# Mutating a nanobody against a COQ10 START domain protein

Our target was the coenzyme Q-binding protein COQ10 START domain-containing protein.

Target sequence: MPTFEKRTRIAAPPERVFAFHEEPDALERLTPPWEHARVLEKTGGILVGARVIVETRVGPVPLRWVAEHTQYERGRMFQDTQRSGPFKRWVHTHRMDPDGSGGCYLTDRVEYELPLGAIGRLGGGLFVRRKLERMFDYRHEVTRRACEAPPR

Starting nanobody, numbered sequentially along the chain: QVQLVESGGGLVQTGDSLRLSCAASGRTSDILLMGWFRQAPGKERELVAAILLSSGTTYYADFAKGRFTISRDNAKNMLYLRMSSLKPEDTAVYYCAAREPGSPGGGQEGYDYWGQGTQVTVSS

The predicted pose of the binder on its target:
Amino acid sequence: MPTFEKRTRIAAPPERVFAFHEEPDALERLTPPWEHARVLEKTGGILVGARVIVETRVGPVPLRWVAEHTQYERGRMFQDTQRSGPFKRWVHTHRMDPDGSGGCYLTDRVEYELPLGAIGRLGGGLFVRRKLERMFDYRHEVTRRACEAPPR
Amino acid sequence: QVQLVESGGGLVQTGDSLRLSCAASGRTSDILLMGWFRQAPGKERELVAAILLSSGTTYYADFAKGRFTISRDNAKNMLYLRMSSLKPEDTAVYYCAAREPGSPGGGQEGYDYWGQGTQVTVSS
């Protein structure tokens, strides 16, 4: 079972990093501009049962990715799971843990499985891992800058 | 305000290499991401490559993989695109672009600042 994880230290309290993810436009701000992804619908924020529908692409083919939020712990974690999309399984856990000095460790962990026909070979798994690396490098930098910046 | 100035374009032959440069000036500390776009006559402007300035993480369009290399020099506020194995299909105006953290947007709408462009023409 492939697992991706990125952990970044942010010089801001876990509550501030968590609150960033609760902002209405967070998902759009966290989407890298090189992705051909468009949020079609969001309901319920990040609370359990909240749904997100994204139009995206696999190669030239457009598709809809549907995620549902399945766990929520105020100020510390939330989790979303694919309900429909290109993966056989997708579980994404966001954690915001104290770093012991007033800051936060932001951890994104993705447990995923590709359908047999989608991977076929080792190359498919490496492709997905590299996409996740680029995506979370971008997301963590956006989050860090937003959370470490002085309030306006 | 960020200003971007491209250089290094020109006329080359199929199979040649060429290096484009982009000098950034102004409030460059606000830049999150830089990239190269291109636009051929009658076509939409398309992303060639992008680089996250903090980590050096890169993205390449499919047509650029294996032939083009994006790089940056943060100390000099320079962005580069080395293009090798050039083809007539690579003929376009090449634009340097920069993104601050902020407004959502994909494709070219996700970039806040643009250079004037530099022409690359690849003859057969």

Every structure and binding change here was predicted by computation, not observed in an experiment.

## Leu52 to Arg and Gly106 to Ile

Our first candidate combined Leu52 to Arg in CDR2 with Gly106 to Ile in CDR3. The predicted verdict was a greatly impaired binder. Leu52 had rested against the target's Asp137 and Tyr138, while Gly106 grazed its Pro33. Now the nanobody docked differently: Arg52 hydrogen-bonded to the target backbone at Glu28 and Thr31, and Ile106 lay against target Arg16, Phe20 and Glu23. The starting design remained the incumbent, our best so far.

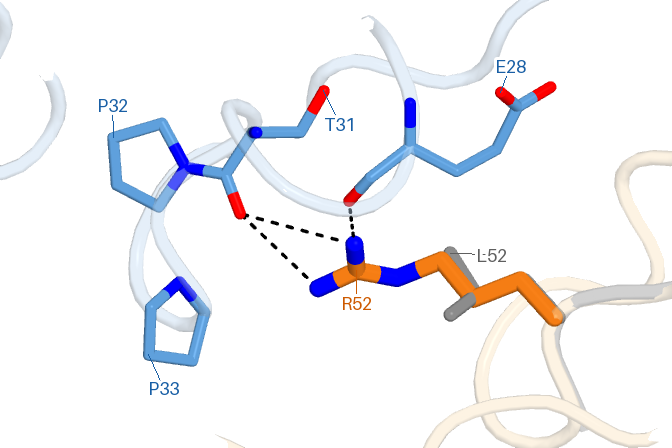
Leu52 to Arg near target Glu28 and Thr31, with the old binder laid onto the new pose, the old side chain gray, the new one orange and target residues blue. These views use one predicted model apiece and draw its polar contacts as dashes; only those that persist from model to model count as bonds in the text.

## Ala50 to Met

The predicted affinity with Ala50 to Met, in CDR2, trailed the incumbent's by far. Alanine had only brushed target Trp34, whereas methionine packed against it and Pro33. But the binder's Leu33 and Leu47 both lost hold of that tryptophan, so the longer side chain probably crowded its neighbours out.

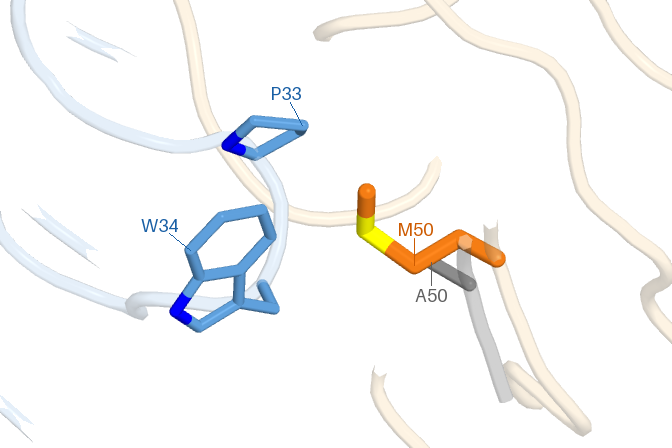
Ala50 to Met beside target Pro33 and Trp34.

## Leu33 to Met and Ser55 to Thr

Changing Leu33 to Met in CDR1 and Ser55 to Thr in CDR2 sharply decreased predicted affinity. Methionine kept leucine's contacts with target Pro33 and Trp34 and added Tyr138, while position 55 stayed peripheral. Hydrogen bonds appeared elsewhere, although the binder's Tyr59 left target Arg134. These contacts offered no clear reason for so large a drop.

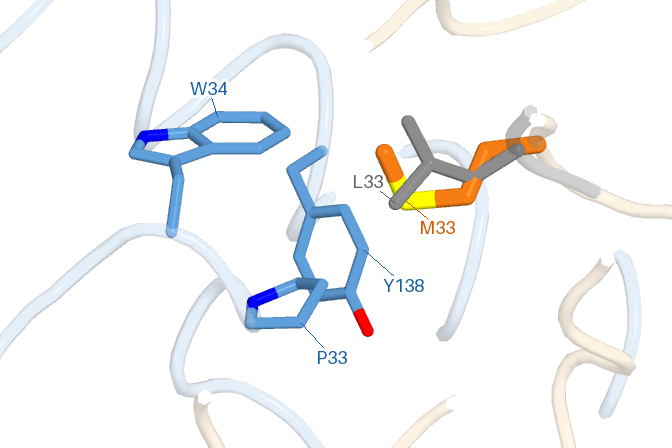
Leu33 to Met among target Pro33, Trp34 and Tyr138.

## Leu33 to Ile

Next came Leu33 to Ile alone, and the computed verdict was a much weaker binder. The packing on target Pro33 and Trp34 gave way to a complex that could not be placed reliably. Isoleucine is leucine's isomer, so shape may have mattered here beyond hydrophobicity.

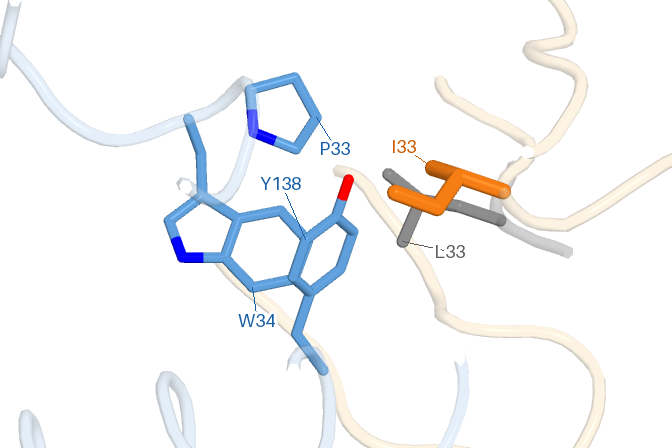
Leu33 to Ile with target Pro33, Trp34 and Tyr138.

## Pro104 to Arg and Gly107 to Ile

With Pro104 to Arg and Gly107 to Ile, both in CDR3, expected affinity fell far short of the incumbent's. Pro104 had grazed target Glu28, and Gly107 had formed a backbone-to-backbone hydrogen bond with target Pro33. No dependable pose emerged. Glycine allows close backbone approaches that isoleucine might obstruct, though the arginine could also have been responsible.

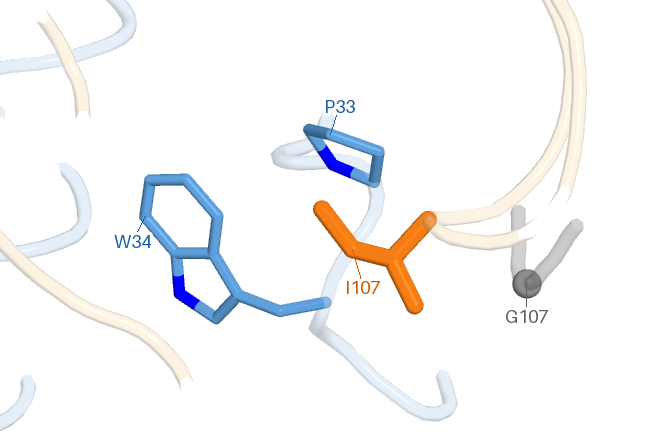
Gly107 to Ile near target Pro33 and Trp34.

## Leu33 to Lys and Arg99 to Lys

Together, Leu33 to Lys and Arg99 to Lys cut predicted affinity steeply. Arg99, in CDR3, had leaned on target Pro33 and hydrogen-bonded to Tyr138. This candidate's placement was uncertain. A charge replacing leucine beside those rings could be costly, as could losing arginine's flat, far-reaching tip.

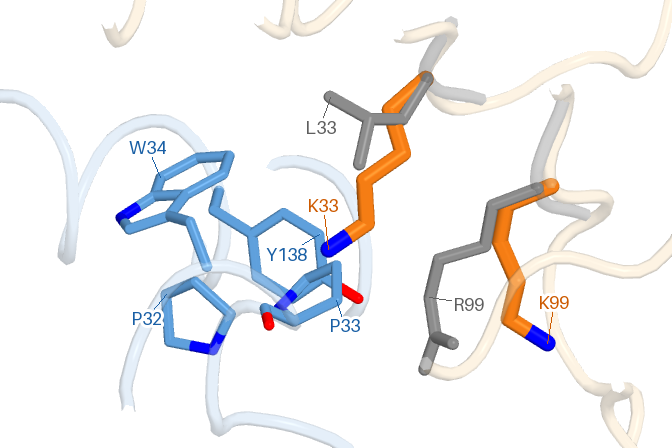
Leu33 to Lys and Arg99 to Lys, laid onto the earlier pose, around target Pro33, Trp34 and Tyr138.

## Gly110 to Ile

For Gly110 to Ile, in CDR3, the model's verdict was a severely impaired binder. Glycine had made no lasting contact, and isoleucine reached target Pro33. But that proline lost both its packing with the binder's Arg99 and its backbone bond with Gly107. The new contact apparently displaced more useful ones.

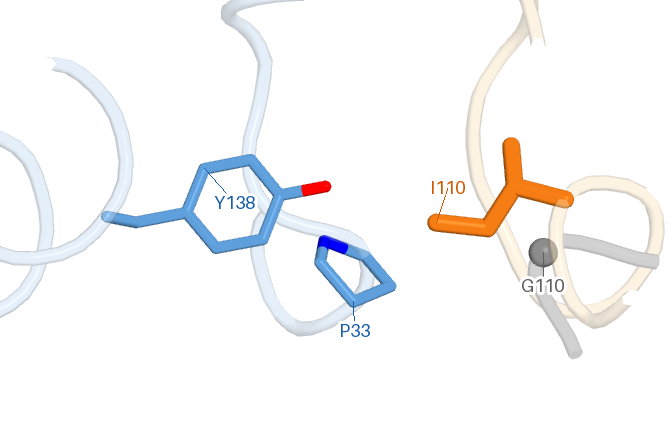
Gly110 to Ile near target Pro33 and Tyr138.

## Leu33 to Thr

Leu33 to Thr left predicted affinity far behind the incumbent's. Threonine still touched target Pro33 but lost Trp34, and the binder's Thr57 and Tyr59 gave up packing on target Asp137 and Arg134, respectively. A polar hydroxyl may have suited this ring-lined spot poorly.

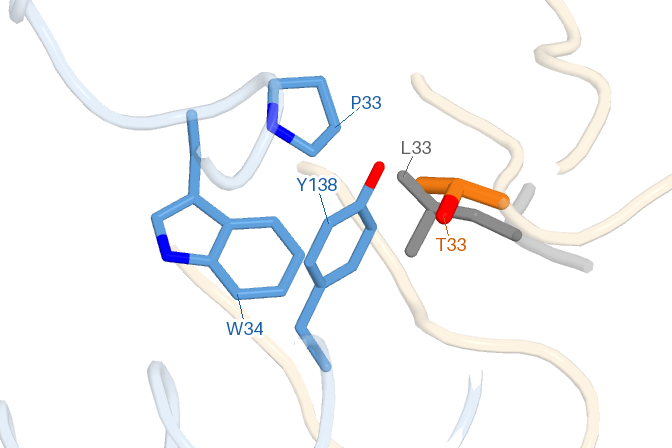
Leu33 to Thr with target Pro33, Trp34 and Tyr138.

## Leu33 to Thr and Gly107 to Leu

Pairing Leu33 to Thr with Gly107 to Leu greatly reduced computed affinity. Both original residues had engaged target Pro33, and now the docking was unresolved. The threonine had already been damaging alone, so we learned little about the leucine.

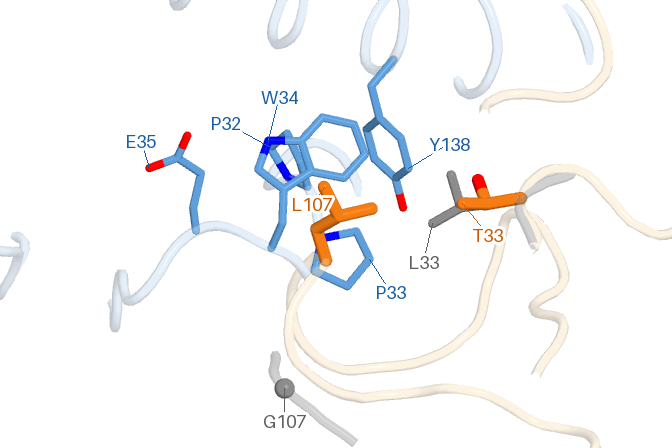
Leu33 to Thr and Gly107 to Leu, laid onto the earlier pose, near target Pro33, Trp34 and Tyr138.

## Thr57 to Pro and Tyr59 to Arg

The candidate carrying Thr57 to Pro and Tyr59 to Arg, in CDR2, was predicted to be a far poorer binder. Thr57 had hydrogen-bonded to target Asp137, and Tyr59 had packed against target Trp34 and Arg134. No trustworthy pose was found. Proline cannot donate that bond, and arginine might repel Arg134, but we could not separate the two effects.

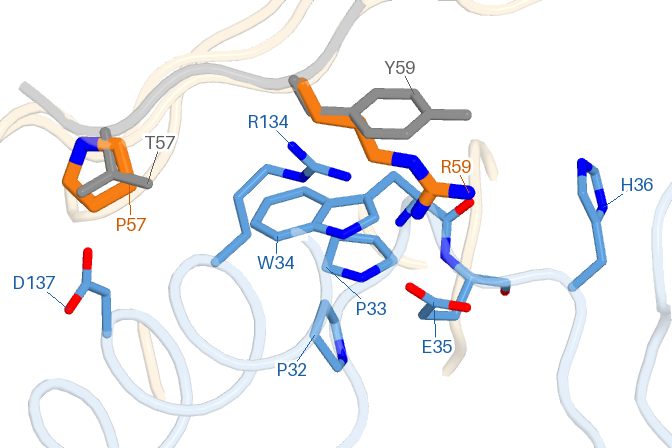
Thr57 to Pro and Tyr59 to Arg, laid onto the earlier pose, near target Trp34, Arg134 and Asp137.

## Leu33 to Val and Gly106 to Thr

With Leu33 to Val and Gly106 to Thr, predicted affinity exceeded the incumbent's. Valine kept target Pro33 and Trp34 and added Tyr138. Threonine packed on target Pro33 and Glu35, where glycine had made only glancing contact. Compact, nonpolar valine may have fitted where the other replacements did not, but neither mutation was tried alone, so neither earned sole credit. This pair became the new incumbent.

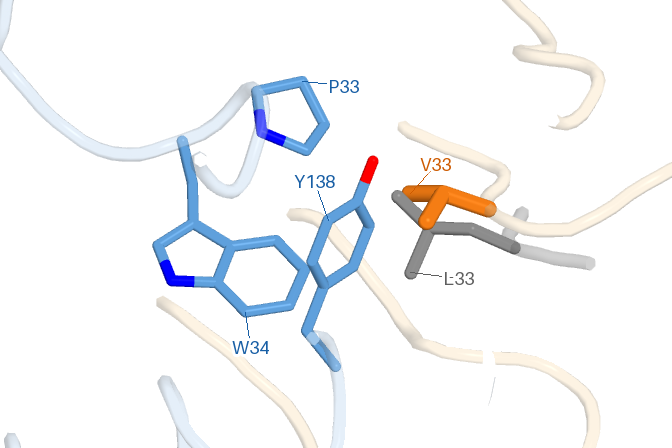
Leu33 to Val among target Pro33, Trp34 and Tyr138.

## Thr57 to Lys

On that new background, Thr57 to Lys decreased predicted affinity. Lysine still packed on target Arg134 and Asp137, and traded threonine's hydrogen bond for a salt bridge to Asp137. Why didn't that help? Perhaps the nearby positive charge of Arg134, or the cost of ordering a flexible side chain, outweighed it. We kept threonine.

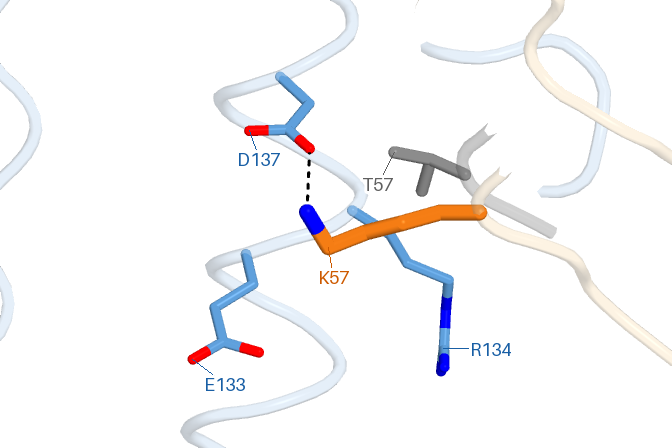
Thr57 to Lys beside target Arg134 and Asp137.

## Pro104 to Thr

For Pro104 to Thr, the computed verdict was an improved binder. In the incumbent, proline packed on target Glu28, and threonine extended that contact to Arg29. A small polar residue plausibly suited this charged patch, even though the binder's Leu32 slipped off target Arg145. Thr104 joined Val33 and Thr106 in the incumbent.

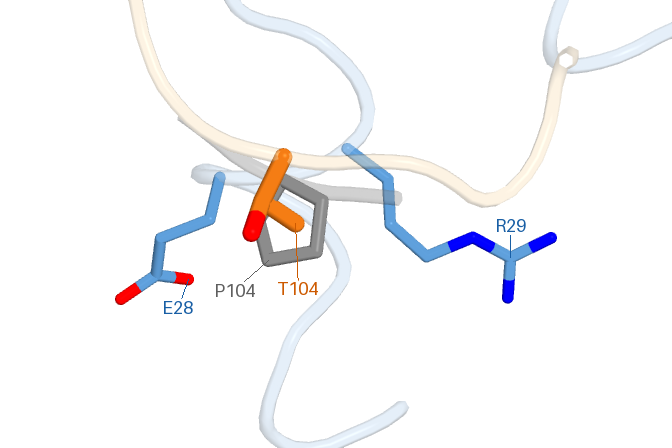
Pro104 to Thr against target Glu28 and Arg29.

## Thr104 to Ser

The predicted affinity with Thr104 to Ser roughly equalled the incumbent's. Serine kept target Glu28 but lost Arg29. So the Arg29 contact probably did not explain the previous gain, which may have come from adding a hydroxyl or removing proline's constraint. Threonine stayed.

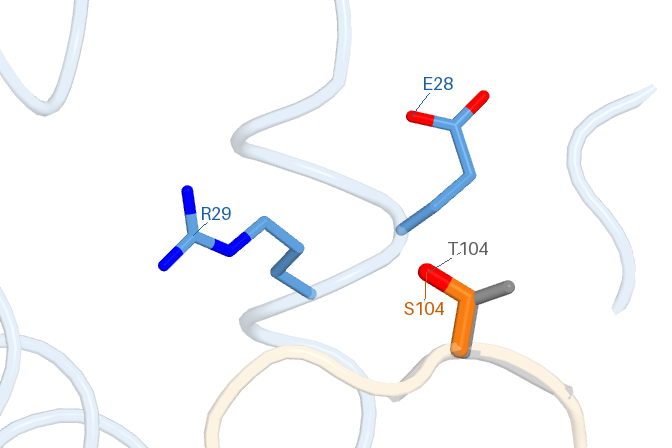
Thr104 to Ser with target Glu28 and Arg29.

## Thr106 to Ile

Changing Thr106 to Ile left expected affinity essentially unaltered, and the incumbent stood. Isoleucine exchanged target Pro33 and Glu35 for Arg38. That tolerance cast suspicion on Arg52 in our first candidate, although the background had since changed.

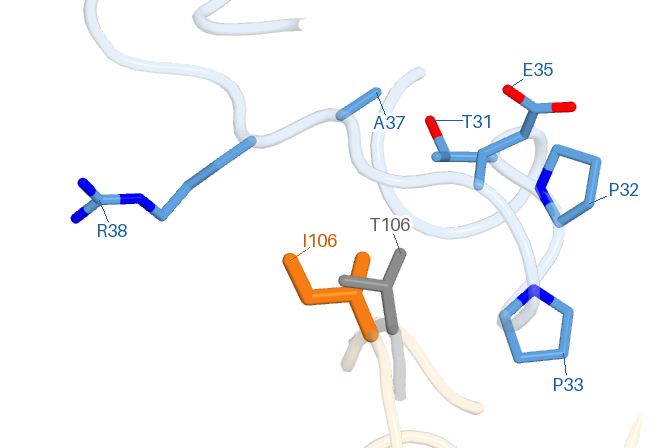
Thr106 to Ile near target Pro33, Glu35 and Arg38.

## Thr106 to Asn

Thr106 to Asn was modelled as an equivalent binder. Asparagine kept the packing on target Pro33, and its amide hydrogen-bonded to the target backbone at Glu35 and Ala37. Those bonds may merely have replaced bonds to water. We retained threonine.

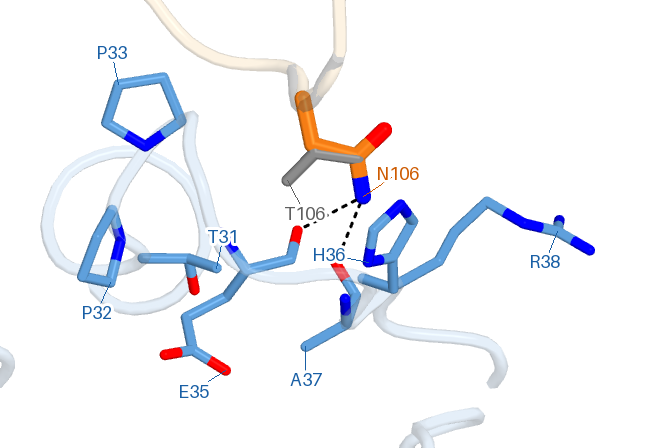
Thr106 to Asn near target Pro33, Glu35 and Ala37.

## Ser55 to Ala

With Ser55 to Ala, computed affinity was about level with the incumbent's. Serine had only skimmed target Asp137, and alanine made no persistent contact, so the hydroxyl seemed dispensable. The mutation was not carried forward.

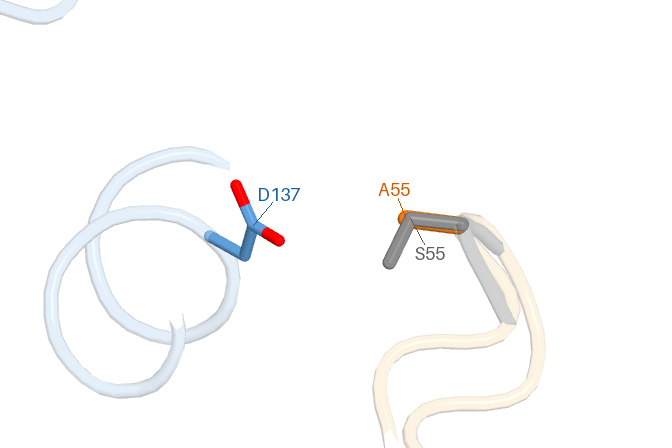
Ser55 to Ala near target Asp137.

## Ser103 to Ala

In CDR3, Ser103 to Ala made little difference to predicted affinity. Serine had brushed target Arg29, and alanine brushed both it and Glu28, as we might expect at the rim of an interface. The incumbent stayed.

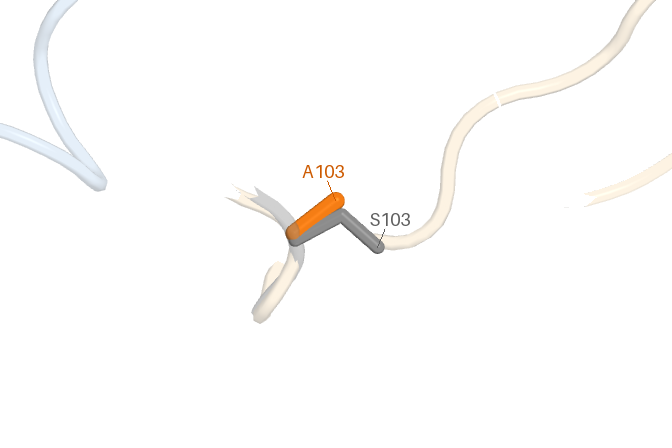
Ser103 to Ala, with no target residue close enough to be drawn.

## The resulting design

The best design carried Leu33 to Val, Pro104 to Thr and Gly106 to Thr. It was predicted to bind far better than the starting nanobody, with a confidently modelled interface.

Final sequence: QVQLVESGGGLVQTGDSLRLSCAASGRTSDILVMGWFRQAPGKERELVAAILLSSGTTYYADFAKGRFTISRDNAKNMLYLRMSSLKPEDTAVYYCAAREPGSTGTGQEGYDYWGQGTQVTVSS

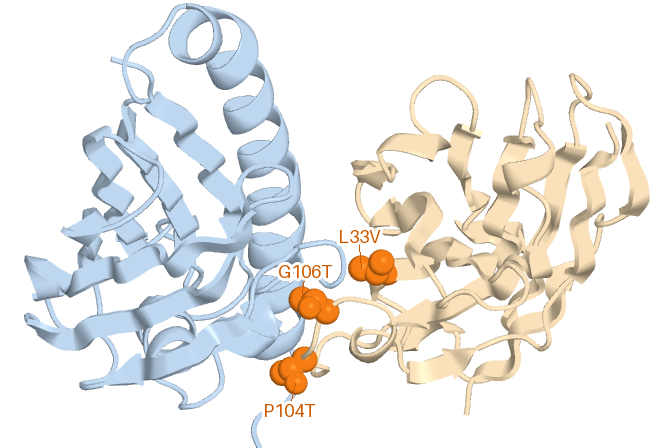
The whole final complex, with the target pale blue, the binder pale orange and the changed side chains as orange spheres.

## What this target wants

The predictions favored a close fit around the target's Pro33 and Trp34 loop. On the binder, that meant compact, nonpolar Val33, accompanied by Thr106, with Leu47 and aromatic Tyr59 against the tryptophan. Arg99 and Tyr111 packed on the proline, and Gly107 bonded to its backbone.

Along the target helix from Arg134 to Arg145, the favored design placed hydrophobic Leu32 and Leu52 against Tyr138 and Glu141. The binder's short, polar Thr57 hydrogen-bonded to Asp137, its Arg99 to Tyr138, and its CDR1 backbone to Arg145. Near target Glu28, the predictions preferred threonine or serine to proline at binder position 104. Positions 55, 103 and 106 allowed some latitude.

The predictions argued against bulk at binder positions 50 and 110, isoleucine or threonine at 33, and lysine at 57. Replacing Leu52, Tyr59, Arg99 or Gly107 also looked risky, though each was changed only in a pair. Above all, new contacts were no guarantee of a predicted gain, especially when they disturbed the existing hold on the target's Pro33 and Trp34.